# Shaping a minibinder against a Plantibacter DUF952 protein

The starting design is a helical minibinder of 68 residues that rests its first and third helices against a DUF952 domain-containing protein from Plantibacter. Every structure and outcome here is a computed prediction, untested by experiment.

Target sequence: MTKILHVAIVDDWEASRPFGEYEVSTRAVPFVDAGFVHATTADGLPEVLDRVYGSLQLPLLLIVLDAEELQAAGAEVTWEPAPRVLAPLPTAGPAVIAELPLERDATGAWQVPAALAGLTMG

Starting binder: PSPFEEVEALLRRLARDEPELERRIEEALRRFVSAIRNGESPEAIRDAGKELLRLLIIYRYIRYERRQ

This is the structural model for those sequences.
């Protein structure tokens, strides 16, 4: 099973749950404007946290996704070379493996969650 | 351009459209309430709610950025 990662603003993910679909690409950019949901891998996550979210102080959530389950549900995944999901994300079900809160260190920098190591290298 | 630069460019474009955003949110809210009051289909109510949510996500983010 191939795991890919999406960094979500907690409030946006939670507000999406009643609709069953999360329609944000990255930060606040709508899926309809970007054409994809931005994703990354465990190796790429530190750069995404630093470059995309480094100045953002809103609560963040790491969504761990099963790429094969996304494709089985009709959501195409492409690799260029980073993963992109060409459909809104489901907010529940087998494609959503985990929702891991992100924490900042004492300097305010976002940390890779310790729990991720047990999930991704499989 | 890198995927990070593409996202940043899209965000800048959305921020330039912000002056009309409060009006668009008011319109989307009225549409959503109207769909509920009129007993429109669950699909129509859902679509109106999703449009309102999309605008609120942008608005919250732009206001956050301006406070930084």
């Amino acid at each position: 099973m191939t795991k890919i990662l999406h960094v979500a603003i907690v409030d946006d993910w939670e507000a999406s749950r009643p609709f069953g679909e999360y329609e944000v690409s990255t930060r606040a950019v709508p899926f309809v404007d970007a054409g994809f949901v931005h994703a990354t891998t465990a190796d790429g996550l530190p750069e995404v946290l630093d470059r995309v979210y480094g100045s953002l102080q809103l609560p963040l959530l790491l969504i761990v996704l099963d790429a094969e389950e996304l494709q089985a549900a009709g959501a195409e995944v492409t690799w260029e070379p980073a993963p992109r999901v060409l459909a809104p994300l489901p907010t529940a079900g087998p494609a959503v493996i985990a929702e891991l809160p992100l924490e900042r260190d004492a300097t305010g920098a976002w940390q890779v969650p310790a729990a991720l190591a047990g999930l991704t290298m499989g | 351009p890198s995927p990070f630069e593409e996202v940043e460019a899209l965000l800048r474009r959305l921020a330039r459209d912000e002056p009309e955003l409060e009006r668009r949110i008011e319109e989307a809210l009225r549409r959503f309430v109207s769909a509920i009051r009129n007993g429109e289909s669950p699909e129509a109510i859902r679509d109106a709610g999703k449009e309102l949510l999309r605008l609120l996500i942008i608005y919250r983010y732009i206001r956050y950025e301006r406070r930084q």

The binder's F4, in the N-terminal loop, lies against target E47, V48, R51 and V52, and helix 1 follows the target loop around T26 and V29. On helix 3, R46, K50 and R60 pair with acidic side chains, while L53, I57, I58, Y61 and Y64 provide packing. Below, replacements are always in the binder, and the residues they touch belong to the target.

## Round 1

We begin with V7→E in helix 1, where the valine rests against target T26. The predicted effect on binding is positive, and this design becomes the running best.

The glutamate keeps T26 and also reaches V29. Nearby, the binder's F4 trades E47, V48 and R51 for H38, while its L10 and L11 pick up D33 and A28. The longer side chain may help this end of the binder settle against the loop.

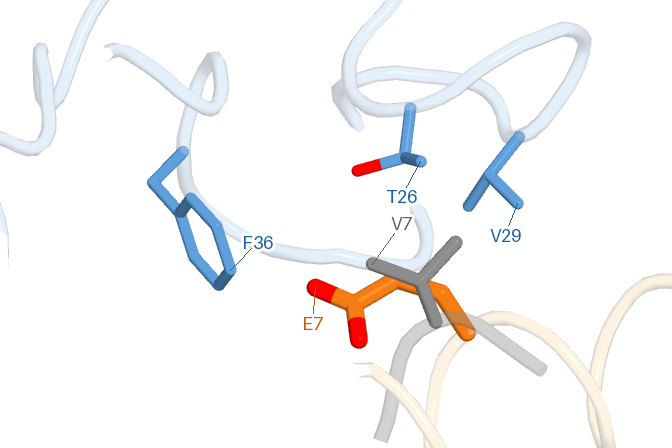
V7→E beside target T26, V29 and F36, with the old side chain in gray, the new one in orange and target residues in blue. Each close-up shows one of several predicted models, with close polar atoms joined by dashes; the discussion ignores those that don't recur across predictions.

## Round 2

K50→E reverses the charge of a helix 3 lysine that lies against target F19 and E23 and forms salt bridges with E21 and E23. Once it is in the sequence, predicted affinity is lower, so K50 stays.

The glutamate still touches F19, but the salt bridges are gone and its carboxylate sits near E23. Attraction has probably given way to repulsion.

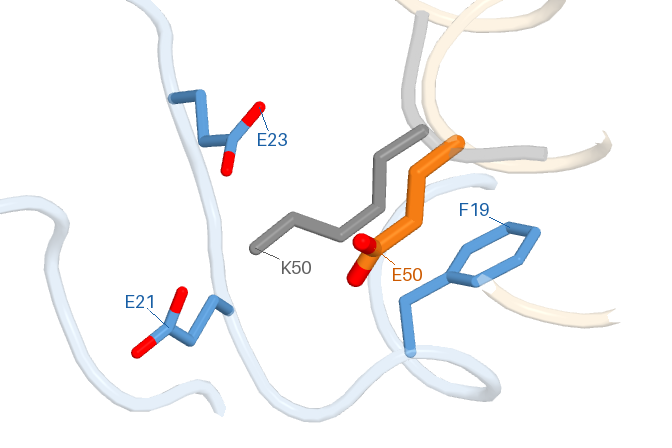
K50→E with target F19, E21 and E23.

## Round 3

In F4→S/R54→Y, the loop phenylalanine starts out against target H38 and V52, and the helix 3 arginine against P30. The model suggests that the pair leaves the binder holding the target less tightly, and neither is kept.

S4 only grazes R84. Y54 lies against E23 and V24 and hydrogen bonds to the backbone of E21 and E23. Those gains may not repay the loss of the ring at position 4, though the two effects cannot be separated.

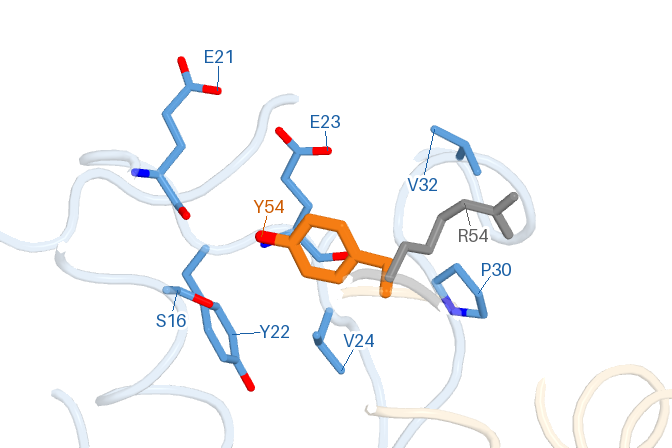
R54→Y among target E21, E23, V24 and P30.

## Round 4

Y64→K replaces a tyrosine near the end of helix 3 that covers target L56 and L58 and hydrogen bonds to the Q57 backbone. With this replacement, the binder is expected to bind much less tightly, so the tyrosine remains.

Lysine retains only L58. A slender, charged side chain is probably a poor substitute for a broad ring over these leucines, and the hydrogen bond is lost as well.

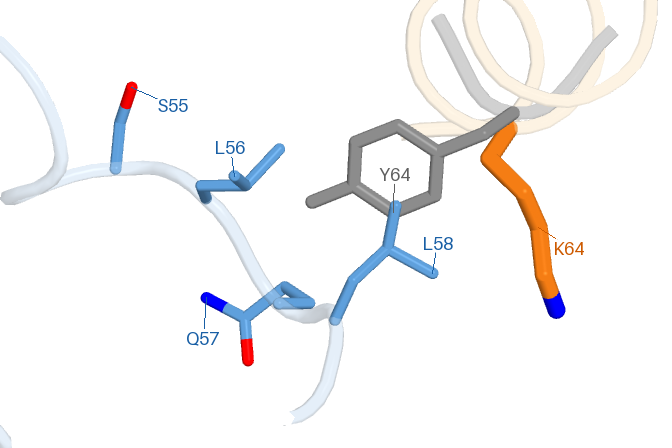
Y64→K beside target L56, Q57 and L58.

## Round 5

I58→A/R60→E alters two helix 3 residues: an isoleucine against target P30, and an arginine bridging to D11 and D12. Placed in the running best, the pair shifts predicted binding sharply for the worse and is dropped.

A58 just brushes A28, and E60 finds no lasting partner. Lost packing at P30 could be responsible, as could a negative charge facing the aspartates, or both.

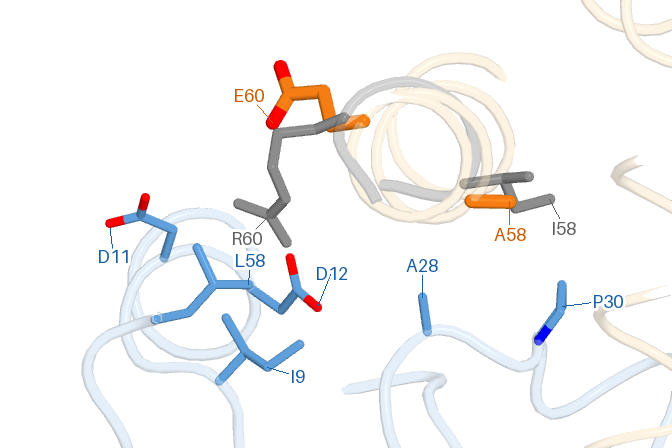
I58→A/R60→E with target D11, D12, A28 and P30.

## Round 6

K50→V returns to the lysine that contacts target F19 and pairs with E21 and E23. Relative to the running best, this variant is predicted to bind worse, and K50 again stays.

Valine touches F19 alone. Since an uncharged residue also loses ground, repulsion is unlikely to be the whole story in round 2. The lysine's reach and salt bridges appear to be useful in themselves.

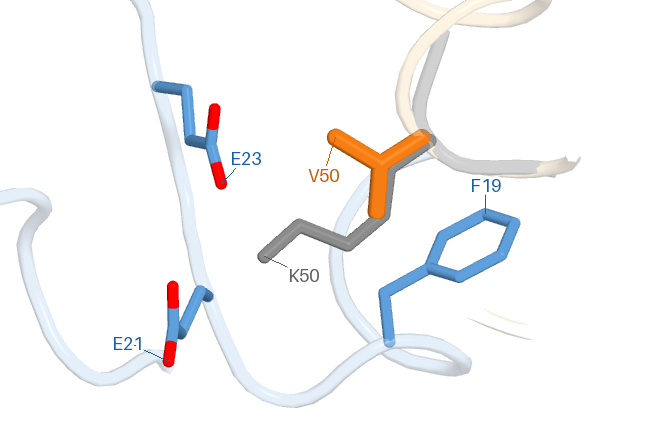
K50→V with target F19, E21 and E23.

## Round 7

F4→Y/L10→I combines conservative replacements at the phenylalanine against target H38 and V52 and the helix 1 leucine against D33. The computed effect on binding is positive, and both enter the running best.

Y4 keeps the same partners, while I10 adds V29 to D33. The differently branched isoleucine may fit the loop better, but the modest change in contacts does not establish which replacement helps.

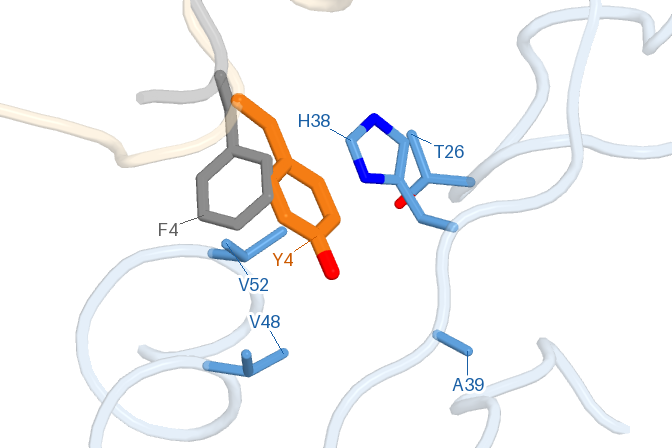
F4→Y among target T26, H38, V48 and V52.

## Round 8

I57→F/Y64→R changes the helix 3 isoleucine that nestles among target D12, V24 and A28, along with the tyrosine on L56, Q57 and L58. Once both are in the sequence, predicted affinity is far lower, and they are discarded.

F57 gains A15 but gives up A28, R64 holds only L58, and the binder's Y61 loses I9. Arginine repeats the losses seen with lysine at position 64, so we cannot tell how much harm the bulkier residue at 57 adds.

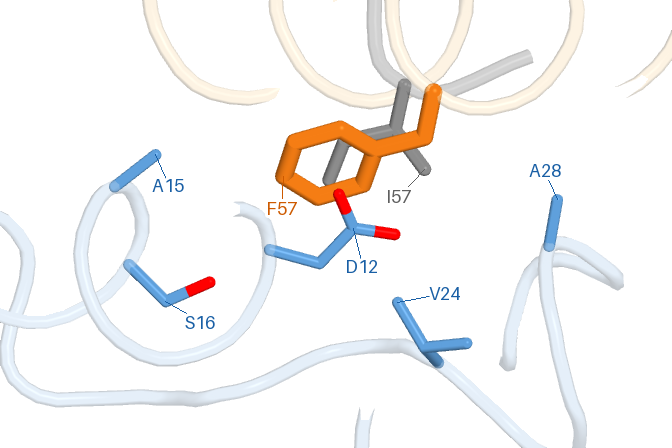
I57→F with target D12, A15, V24 and A28.

## Round 9

I57→H changes that isoleucine alone, at its site among target D12, V24 and A28. By prediction, it leaves the binder holding the target far less tightly, so I57 is retained.

Histidine still touches D12 and V24 and even hydrogen bonds to D12, but it loses A28. The site seems to prefer a branched aliphatic shape, and a new hydrogen bond may not cover the cost of tucking a polar ring into it.

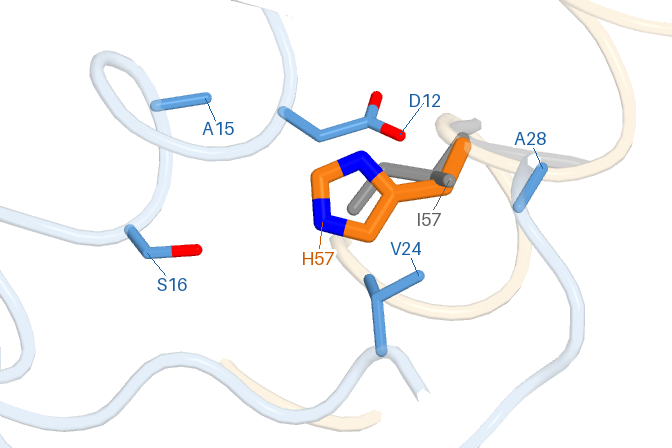
I57→H with target D12, V24 and A28.

## Round 10

Y4→F/R54→E restores the original ring against target H38 and V52 and reverses the charge of the arginine on P30. With this pair, the binder is expected to bind less tightly, and the running best stands.

F4 adds T26 and V48. E54 keeps P30 and hydrogen bonds to the backbone of F31 and V32, but sits close to the like-charged E23. Salt bridges from binder E8 to target R27 and from binder R46 to target E21 disappear, although binder E6 gains one to R84. Unfavorable electrostatics is a plausible cause, but the missing tyrosine hydroxyl could also contribute.

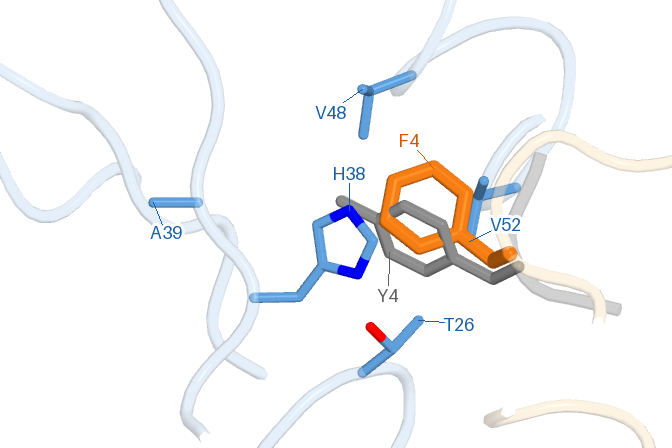
Y4→F among target T26, H38, V48 and V52.

## Round 11

I57→R/Y61→F replaces residues a turn apart on helix 3: the isoleucine at target D12, V24 and A28, and the tyrosine against I9, R27, A28 and L56. In the running best, they move predicted binding strongly in the unfavorable direction, and neither is adopted.

R57 forms a salt bridge with D12 and hydrogen bonds to its backbone and to S16, yet loses A28. F61 keeps only a glancing contact with A28, and the binder's E8 and R46 lose their salt bridges. New polar contacts again seem unable to make up for disturbed packing, though either replacement could dominate.

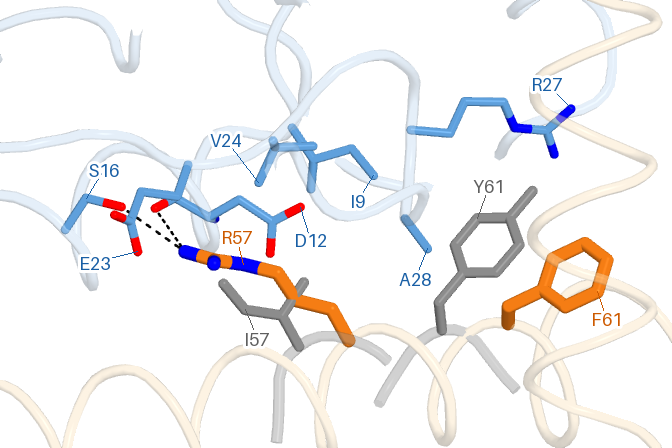
I57→R/Y61→F with target I9, D12, S16, V24, R27 and A28.

## Round 12

P1→S/Y61→V changes the N-terminal proline, which has no persistent target contact, and the tyrosine spanning I9, R27, A28 and L56. Relative to the running best, the pair is predicted to bind far worse and is set aside.

S1 scarcely reaches R51, and V61 holds only A28. In helix 1, the binder's E8 and L11 also lose contacts with the target loop. Shrinking the tyrosine is the likelier cause, since valine cannot span the same surface, but it is not tested alone.

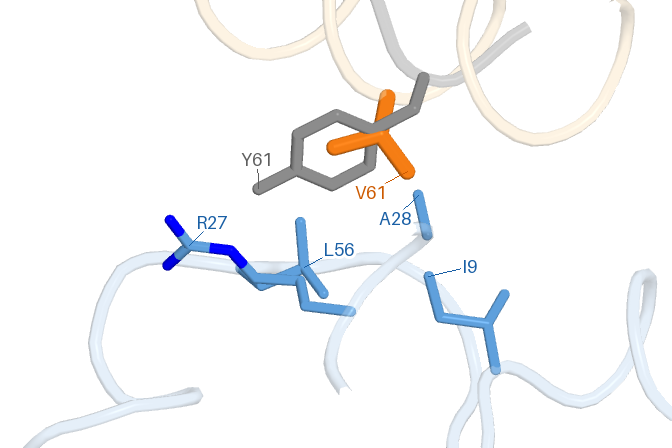
Y61→V with target I9, R27, A28 and L56.

## Round 13

L14→T/Y64→F replaces a helix 1 leucine that by now only skims target P30, and removes the hydroxyl from the tyrosine on L56, Q57 and L58. The modelled effect on binding is negative, so both original residues stay.

T14 makes no stable contact. F64 lies against Q57 and L58 but loses the backbone hydrogen bond and L56, which also slips from the binder's Y61. The setback is smaller than with lysine at 64, suggesting that the ring does part of the job and the hydroxyl adds to it, although T14 clouds the comparison.

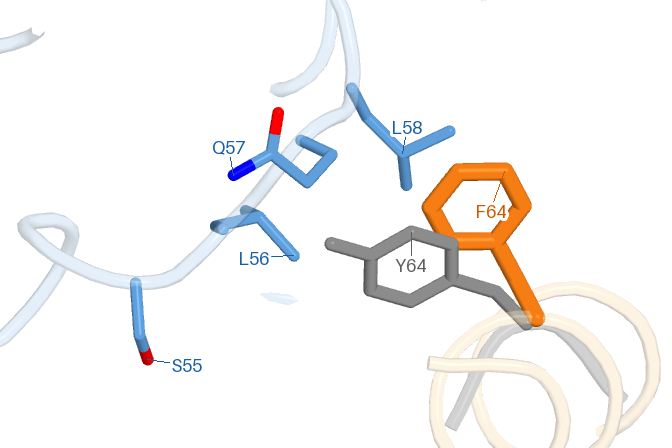
Y64→F beside target L56, Q57 and L58.

## Round 14

In E7→K/K50→M, the glutamate starts against target T26, V29 and H38, now with a hydrogen bond to H38, and the lysine sits at F19, E21 and E23. Once these are in the sequence, computed affinity is lower, and the running best is unchanged.

K7 touches V29 and F36 but loses T26 and H38. M50 reaches F19, E21 and E23 without being able to form salt bridges, though the binder's R54 now pairs with E23. This fits a preference for positive charge at 50, but the losses at 7 may matter too.

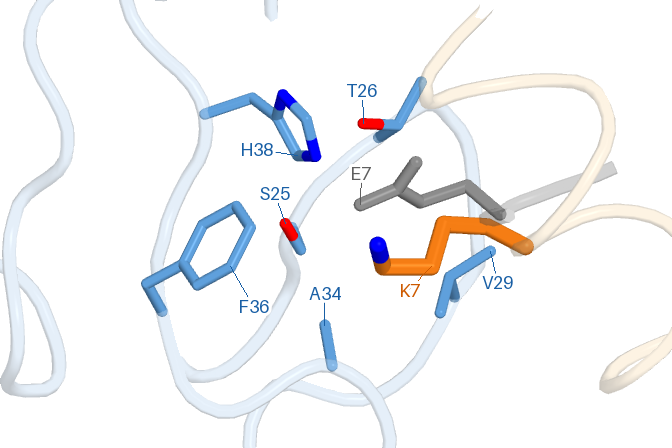
E7→K among target T26, V29, F36 and H38.

## Round 15

R60→F puts an aromatic ring in place of the arginine that pairs with target D11 and D12 and touches L58. The model suggests that it leaves the binder holding the target about as tightly, and R60 is kept.

F60 has no consistent target contact, so the salt bridges appear dispensable, unless small packing gains by the binder's Y4, E7 and I10 offset them. The large loss in round 5 therefore more likely reflects the trimmed I58 or the added negative charge than the missing arginine.

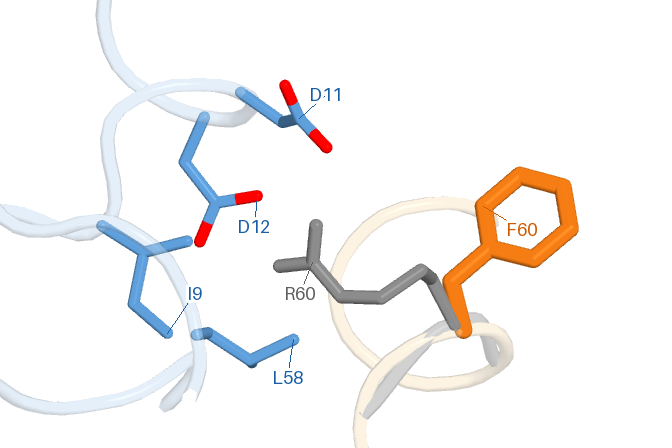
R60→F with target D11, D12 and L58.

## Round 16

E8→D/L14→Y shortens a helix 1 glutamate that forms a salt bridge with target R27 and enlarges the leucine that skims P30. With both, the binder is expected to bind more tightly, and they join the running best.

D8 preserves the salt bridge, while Y14 lies against D33 and hydrogen bonds to it. Giving a nearly idle position a partner is the more visible explanation, though the shorter acid may also contribute.

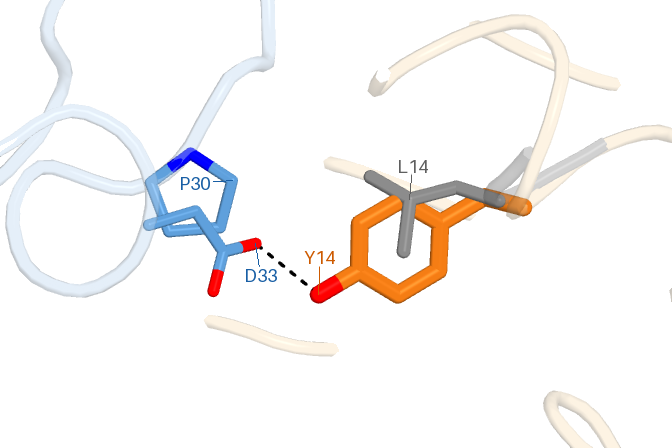
L14→Y with target P30 and D33.

## What the target wants

The best design overall comes from round 16 and carries F4→Y/V7→E/E8→D/L10→I/L14→Y. It is predicted to bind far better than the start, and its interface is modelled with confidence.

Final binder: PSPYEEEDAILRRYARDEPELERRIEEALRRFVSAIRNGESPEAIRDAGKELLRLLIIYRYIRYERRQ

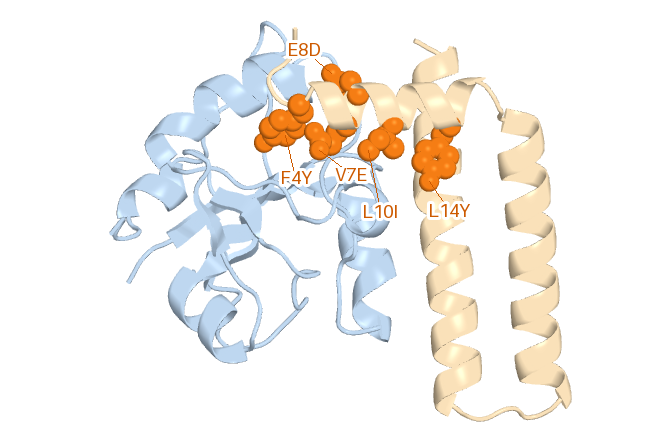
The final complex, with the target in pale blue, the binder in pale orange and side chains that differ from the start as orange spheres.

The predictions favor preserving helix 3, where the largest setbacks cluster. They favor isoleucine at 57 against target V24 and A28, tyrosine at 61 across I9, R27 and A28, and tyrosine at 64 over L56 and L58, bonded to the Q57 backbone. Position 50 does best with a long, positive side chain for E21 and E23. Keeping I58 on P30 looks prudent, whereas the salt bridges from position 60 seem optional.

The predicted gains all lie in the binder's N-terminal loop and helix 1. Glutamate at 7, against target T26, V29 and H38, is the only one shown in isolation. The rest come in pairs: tyrosine at 4 by H38 and V52 with isoleucine at 10 on V29, and aspartate at 8 facing R27 with tyrosine at 14 reaching D33.

The predictions argue against acidic residues at 50 and, less certainly, at 54 and 60, all of which lie near target carboxylates. They also disfavor replacing the rings at 4, 61 and 64 with small or charged side chains, or trading the close fit at 57 for extra polar contacts.